# Mutating a minibinder against 2-oxoglutarate-dependent ethylene/succinate-forming enzyme

The target is a bacterial 2-oxoglutarate-dependent ethylene/succinate-forming enzyme.

Target sequence: MPISDRHDPVPAADPYRWAAARLQGGRLAFDRPDGFARALADGFFFVQAPAGLSLDPGDAFARGFYRPRAQGATADPYCGYAGWTEDRLAPREGYFLRKADQVEQFFLESRFWERVFPPALTGQAAAMRGFALDILRAVLAGIDLPPDLWERATGGCLSGRGVYHLTFNHFRPRIRARGLNIHKDSGWVTVLRSIEPGLEVLRDGVWLPITPRPGWFIVNFGCAIEILTRDTATPVAAVAHRVVEQRPRADGGPDRFSYALFVDSSLDAAVSDGLYRYDPAAGLVLATRFEDFLDRILHDTYEEDTHGLYEM

Starting binder, the first reference: MDFFAAMSPEEYEEFERNFKRDAKKEYKKLDKEFKEAGITDKEAKRAAFYARLRVLLADSMREYRRKQAQ

Co-folded model of the target and the binder:
């Protein structure tokens, strides 16, 4: 539910005023005339969550997935997911205990949602995916990328052939490390749910907080869309971000969590052959061909193994 | 080459180093399989190795994406 007249302390407003939009009629509607260009240049902004979308299943899973499930009739259906490891699911899917930062993670691609998630969470995940794709369409429309180019430009994302993850992070406050290490997202769009402060964005050499607002998602962009839009009038930035070290809460409240829907290009070579740049004069230009990387590795490995037979 | 533009130079070097290491392991497995099957066609082996490299790239990208999750 959107924020109401709650009396609990609200964190101070962020020093930088991040752009905020509502998704209306396939477009991102901002309060200010420069909001669209600013959101894309910032790489992070707020989008109002769809009316009627419950976040209760995701919040429950974020707090429970790493906890043991109690036996018997009172077992919480959102607990007991630490056993869903990659050995059980697939390479790089499921439960992970990260070593480099505070994060204990559940990383699940859409093809596994019905099998693994409680039904209410599968429903929420599907709704968040649809919302993320609508935001991506609105961005492509807003930068005047011709619609007939969208599918190829995004490597199959918009037709359901992309890779879509709902990823949960539990921040372990007893681990003395960064909350989440500095990184950029690699794909297209990320729709982030969190409640507690701690996310920081690197903007013009300065780490700026972006604080969650009830009723709003934090939305950011990845390197694929940055590459696509580099030469357009409204480039999209993929911006480095981190989560500061979390400490045990003085009030004994629950540990910080976050979860996000990630939109990425297909990993099927028949659907996505590389990353594109859009040139308004030339159209789509292949900026990176995945096969070029593979050809180089093949050459290096095969030539090393057939040493002397081909270098006479 | 922009595919790896998302990676810092250190990330790319580690990614490529790990990928080359894993590629060599896959090649040795493939070479053994071809020898055991009596297959000596070099073009067939090259094509089969390329197919394995595609799978390896997909898996490596999944790992990279997982590490980049917020």

All structures and binding changes described here are computed predictions, not laboratory measurements.

## The binder's two helices and their flanking loops

The first mutant combines M1E, F4I, E16R and R62E in the binder, and its computed binding is far weaker. In the reference, binder Glu16 and Arg62 form salt bridges with target Arg296 and Glu109, respectively, and binder Phe4 rests against target Phe293. Reversing both charges plausibly turns attraction into repulsion, but the mutant cannot be placed reliably, and no single mutation can be blamed.

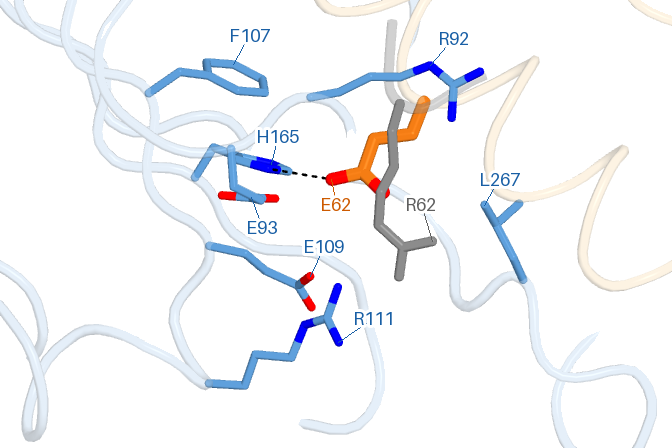
R62E near target Arg92, Glu109 and Arg111, with the old side chain gray, the new one orange and target residues blue. Each close-up shows one of several predicted models, with close polar atoms joined by dashes; the text follows the consensus of the predictions, so the two can differ.

The predicted consequence of D2F, A5N, K20R and R66H is preserved binding. Binder Arg20 keeps the lysine's salt bridge to target Asp300, and binder His66 still lies against target Phe96 and Phe107. Hydrogen bonds to target Thr288 and Gln105 disappear without evident net cost. The reference stays.

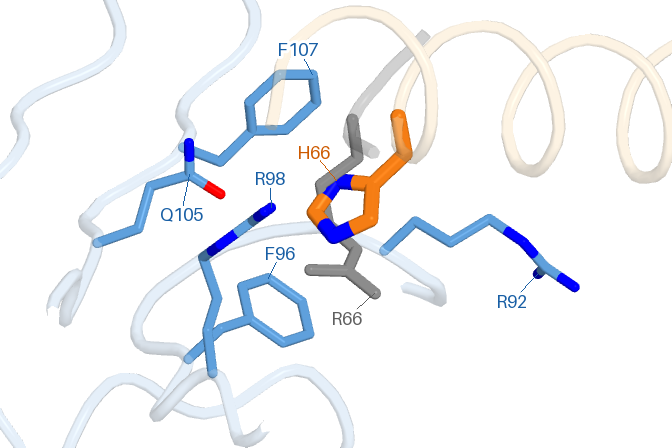
R66H among target Arg92, Phe96, Gln105 and Phe107.

Modelled binding strength for the F19L mutant seems level with the reference. Binder Phe19, in the first helix, touches target Phe293, Leu294 and Ile297. Leucine gives up Leu294 but apparently covers enough of this hydrophobic patch. Phenylalanine is retained.

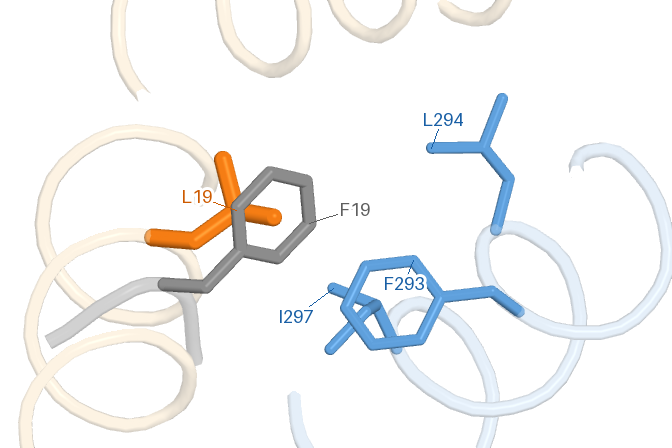
F19L beside target Phe293, Leu294 and Ile297.

A5I, E63Q, K67D and Q68E, when placed in the reference, shift predicted binding unfavorably and are dropped. Beforehand, binder Glu63 pairs with target Arg92, and binder Gln68 contacts target His183. The mutant's position is too uncertain to assign contacts, so losing that charge pair and adding acids near the C-terminus are only possible causes.

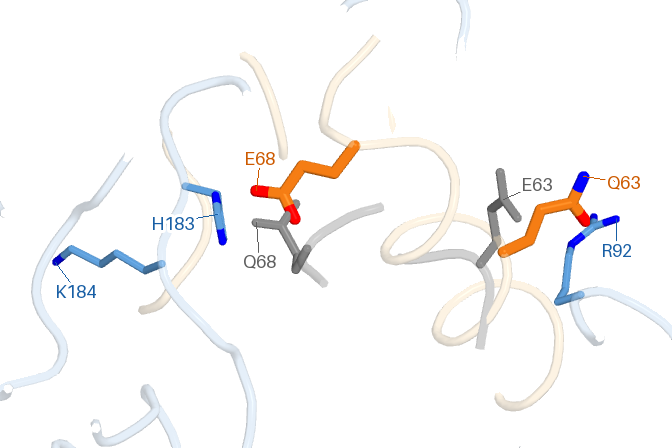
Q68E and E63Q, overlaid on the reference pose, near target Arg92, His183 and Lys184.

Computation for R62S with Q68Y gives far weaker binding, and neither is kept. Again no dependable pose emerges. Serine cannot reproduce the salt bridge from binder Arg62 to target Glu109, and tyrosine may be too bulky beside target His183, but these effects cannot be separated.

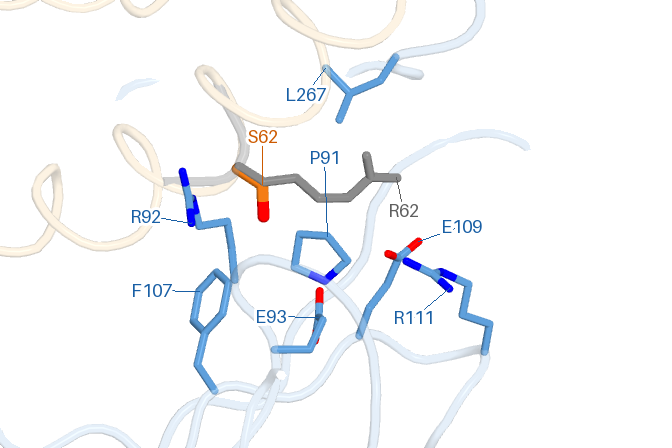
R62S, overlaid on the reference pose, near target Arg92, Glu109 and Leu267.

## Along the second helix

The expected consequence of L57F with R65Y is strengthened binding. Binder Phe57 keeps the leucine's contacts with target Phe293 and Leu294 and also reaches Phe290. Binder Tyr65 gives up a salt bridge to target Asp264, yet stays against that residue and adds target Phe107, Val163 and Ser186. Either ring may help by burying more nonpolar surface. This mutant becomes the reference.

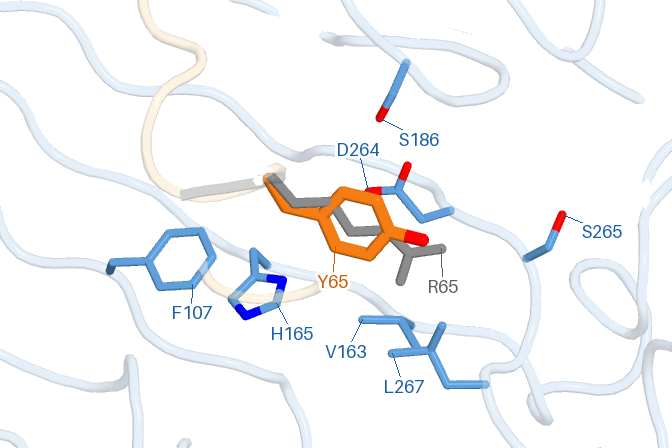
R65Y among target Phe107, Val163, Ser186 and Asp264.

Predicted binding strength for the mutant carrying R54Y and Q68N seems lower than for the reference. Binder position 54 trades its salt bridge with target Glu291 for packing against Ala269 and Leu294. In the binder's tail, the shorter Asn68 holds target His183 but loses Asp185 and the hydrogen bonds to Ser186. Either polar loss could matter, and the pair is set aside.

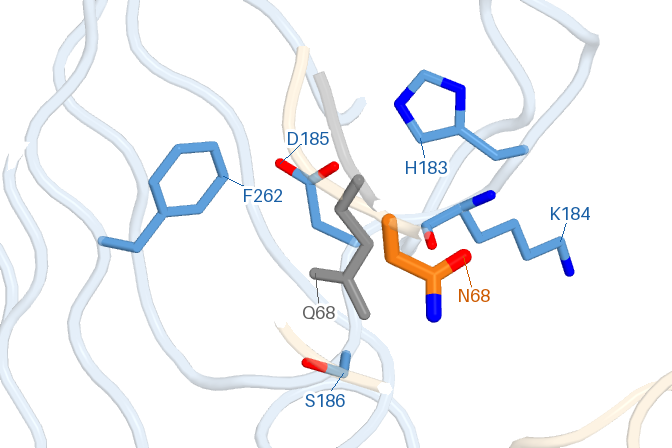
Q68N beside target His183, Asp185 and Ser186.

R62Q and E63T, introduced into the reference, shift modelled binding sharply for the worse and are discarded. Binder Arg62 forms salt bridges with target Glu93 and Glu109, whereas glutamine offers only hydrogen bonds, to target Glu109 and His165. Binder Thr63 still engages target Arg92. Every mutant so far that lacks Arg62 fares very poorly, suggesting that this acidic site favors a positive charge, although none changes that residue alone.

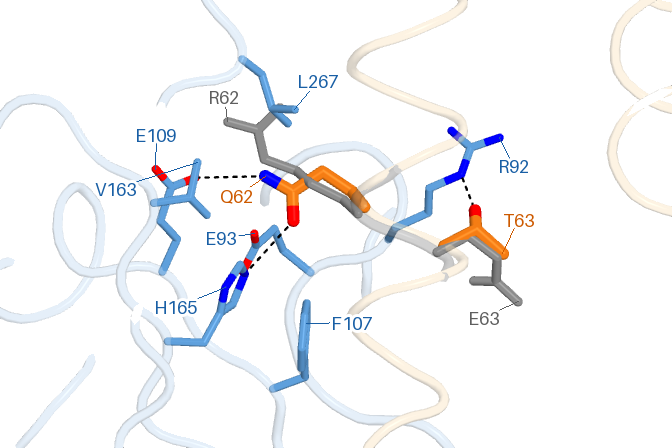
R62Q and E63T near target Arg92, Glu93, Glu109 and His165.

For Y64L, computed binding is tighter, and the mutant becomes the reference. Binder Tyr64 leans on target Ser186, which leucine only grazes. Elsewhere, binder Ala5 gains contact with target Ile227, while some contacts with target Cys223 and Phe293 vanish. The gain belongs to this one mutation, but the contacts do not explain it.

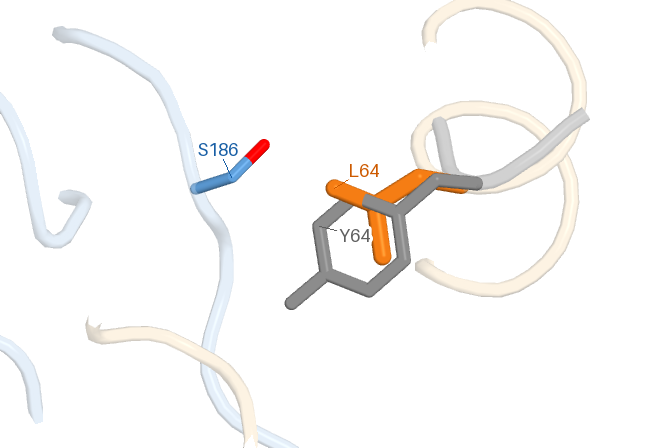
Y64L beside target Ser186.

## The first helix and the terminal loops

The predicted consequence of Y27F is essentially unchanged binding. Without its hydroxyl, this ring in the binder's first helix loses target Asp305 but remains against Thr301 and Tyr302. The hydroxyl therefore appears dispensable, though the reference keeps it.

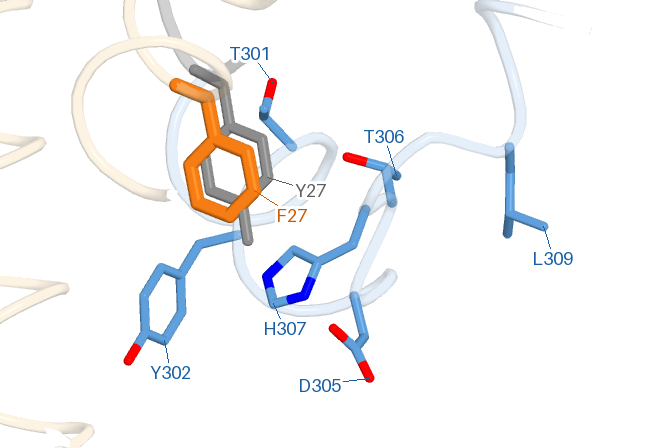
Y27F beside target Thr301, Tyr302 and Asp305.

With D2L and D31Q, expected binding strength seems on a par with the reference. Binder Leu2 forfeits a salt bridge to target Arg230 and merely brushes Ile227, Leu275 and Thr288. Binder position 31, previously without a steady partner, hardly reaches target Asp305. Both positions look peripheral, and neither mutation is adopted.

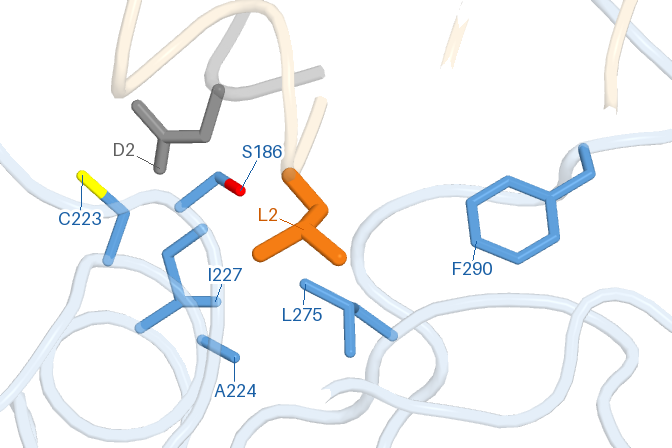
D2L near target Ile227, Leu275 and Phe290, with the old binder overlaid on the new pose.

A6R and D59L, when placed in the reference, move predicted binding unfavorably and are left behind. Binder Arg6 keeps the alanine's contact with target Ser186 but exchanges Lys184 for Cys223. Binder Leu59 meets target Pro91, as the aspartate does. These modest changes offer no clear cause.

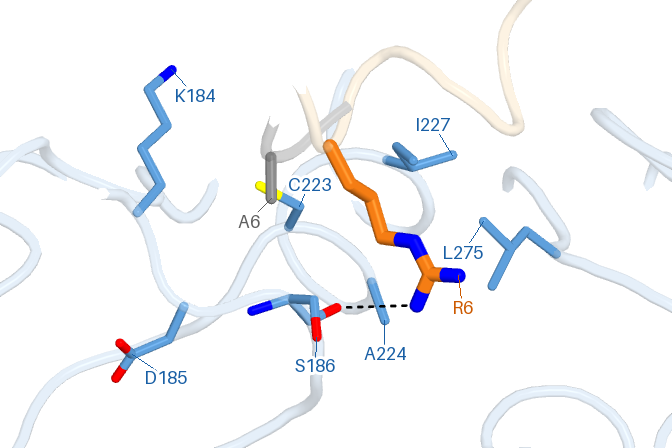
A6R near target Lys184, Ser186 and Cys223.

Computation for A6S, S8L, Y50K and Q70K together gives tighter binding. Binder Ser6 now hydrogen-bonds to target Glu226, and binder Leu8 lies along target Ile182, His183 and Lys184, whereas the serine it replaces has no stable contact. In the second helix, binder Lys50 replaces a hydrogen bond to target Glu291 with salt bridges to Glu291 and Asp295.

At the binder's tip, Lys70 turns a hydrogen bond with target Asp185 into a salt bridge and nestles among target Phe44, Thr190, Leu192, Asn220 and His241. Better charge matching and added packing probably contribute, but no mutation can be credited individually. All four enter the reference.

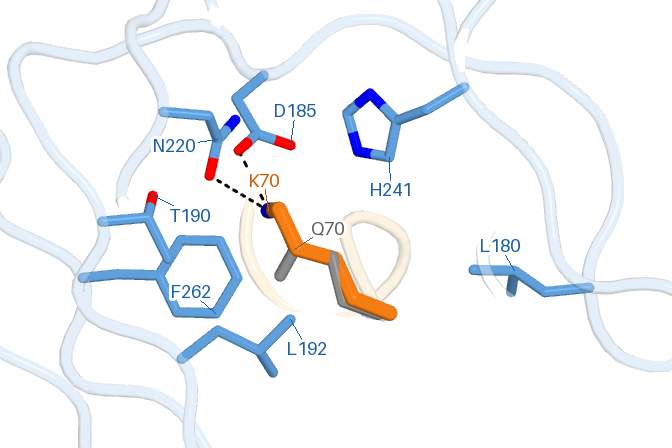
Q70K among target Asp185, Thr190, Leu192, Asn220 and His241.

## The rim and the helix faces

The modelled consequence of D2S is preserved binding. Binder position 2 loses its backbone hydrogen bond to target Thr288, and binder Phe3 moves from target Phe290 and Phe293 to Ser186 and Cys223. The N-terminal loop seems to have several comparable arrangements. The reference is unchanged.

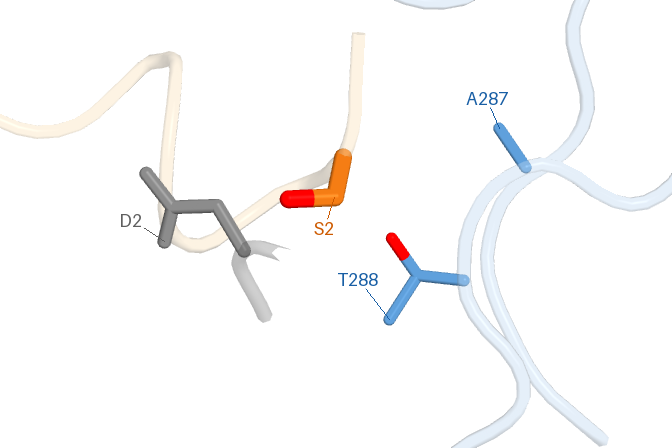
D2S near target Ala287 and Thr288, with the old binder overlaid on the new pose.

Predicted binding strength for the L64Q mutant seems level with the reference, so leucine stays. Both side chains scarcely reach target Ser186. Because polar glutamine serves as well as leucine, the earlier gain at binder position 64 may come from removing tyrosine.

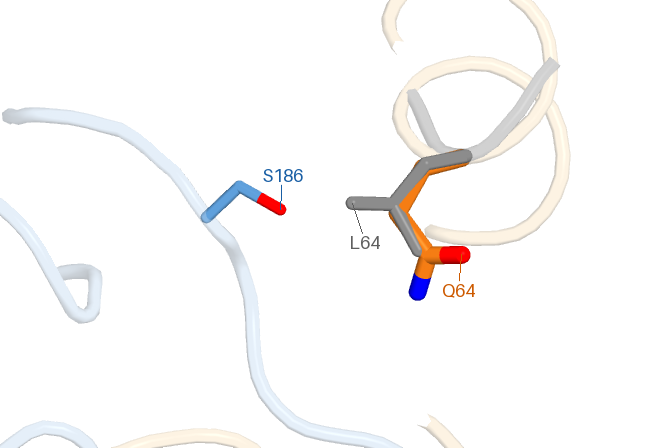
L64Q beside target Ser186.

A23L and Y65T, added to the reference, leave computed binding about where it was and are not carried forward. Binder Leu23 settles against target Leu298 and Thr301, where alanine makes only glancing contact with the surface. Binder Thr65 loses target Val163, keeps Phe107, gains Phe262 and hydrogen-bonds to Asp264. A ring at position 65 may be unnecessary, or the two mutations may offset each other.

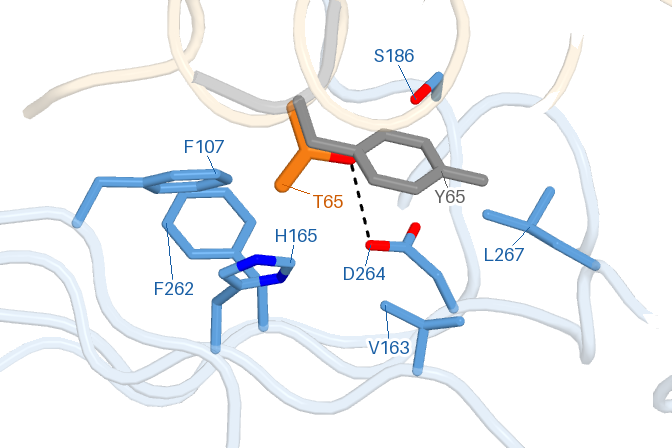
Y65T among target Phe107, Val163, Phe262 and Asp264.

## The interface as a whole

The best design carries A6S, S8L, Y50K, L57F, Y64L, R65Y and Q70K, and is predicted to bind far better than the starting binder.

Final sequence: MDFFASMLPEEYEEFERNFKRDAKKEYKKLDKEFKEAGITDKEAKRAAFKARLRVLFADSMRELYRKQAK

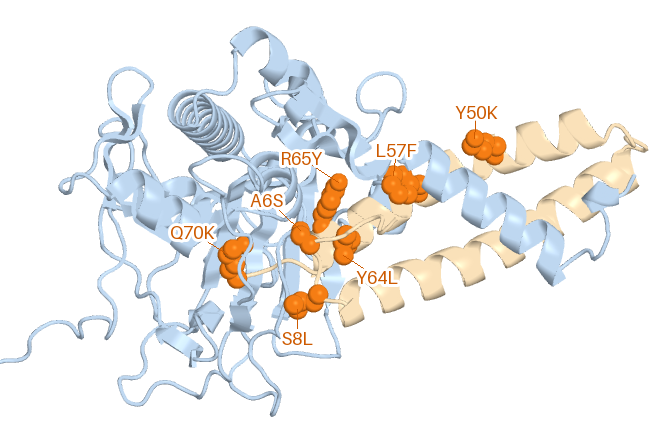
The whole final complex, with the target pale blue, the binder pale orange and side chains that differ from the start as orange spheres.

The predictions favor hydrophobic cover for target Phe290, Phe293, Leu294, Ile297 and Leu298, supplied by binder positions 19, 49, 53 and 57. Leucine suffices at 19, while phenylalanine at 57 belongs to an improved pair with Tyr65. Either tyrosine or phenylalanine suits binder position 27.

Around this patch, they favor positive binder side chains facing target acids: Lys50 and Arg54 at Glu291, Lys70 at Asp185, and especially Arg62 at Glu93 and Glu109. Near target residues 182 to 186, the favored binder has glutamine at 68, a small polar residue at 6 and leucine at 8. These preferences are inferred from combined mutations. The preference for leucine or glutamine over tyrosine at 64 rests on single ones, and binder position 2 tolerates varied side chains.

The predictions argue against restoring tyrosine at 64 and, less directly, against replacing binder Gln68, Glu63 or Arg54, or pairing A6R with D59L. Above all, they disfavor designs that give up the positive charge at binder position 62.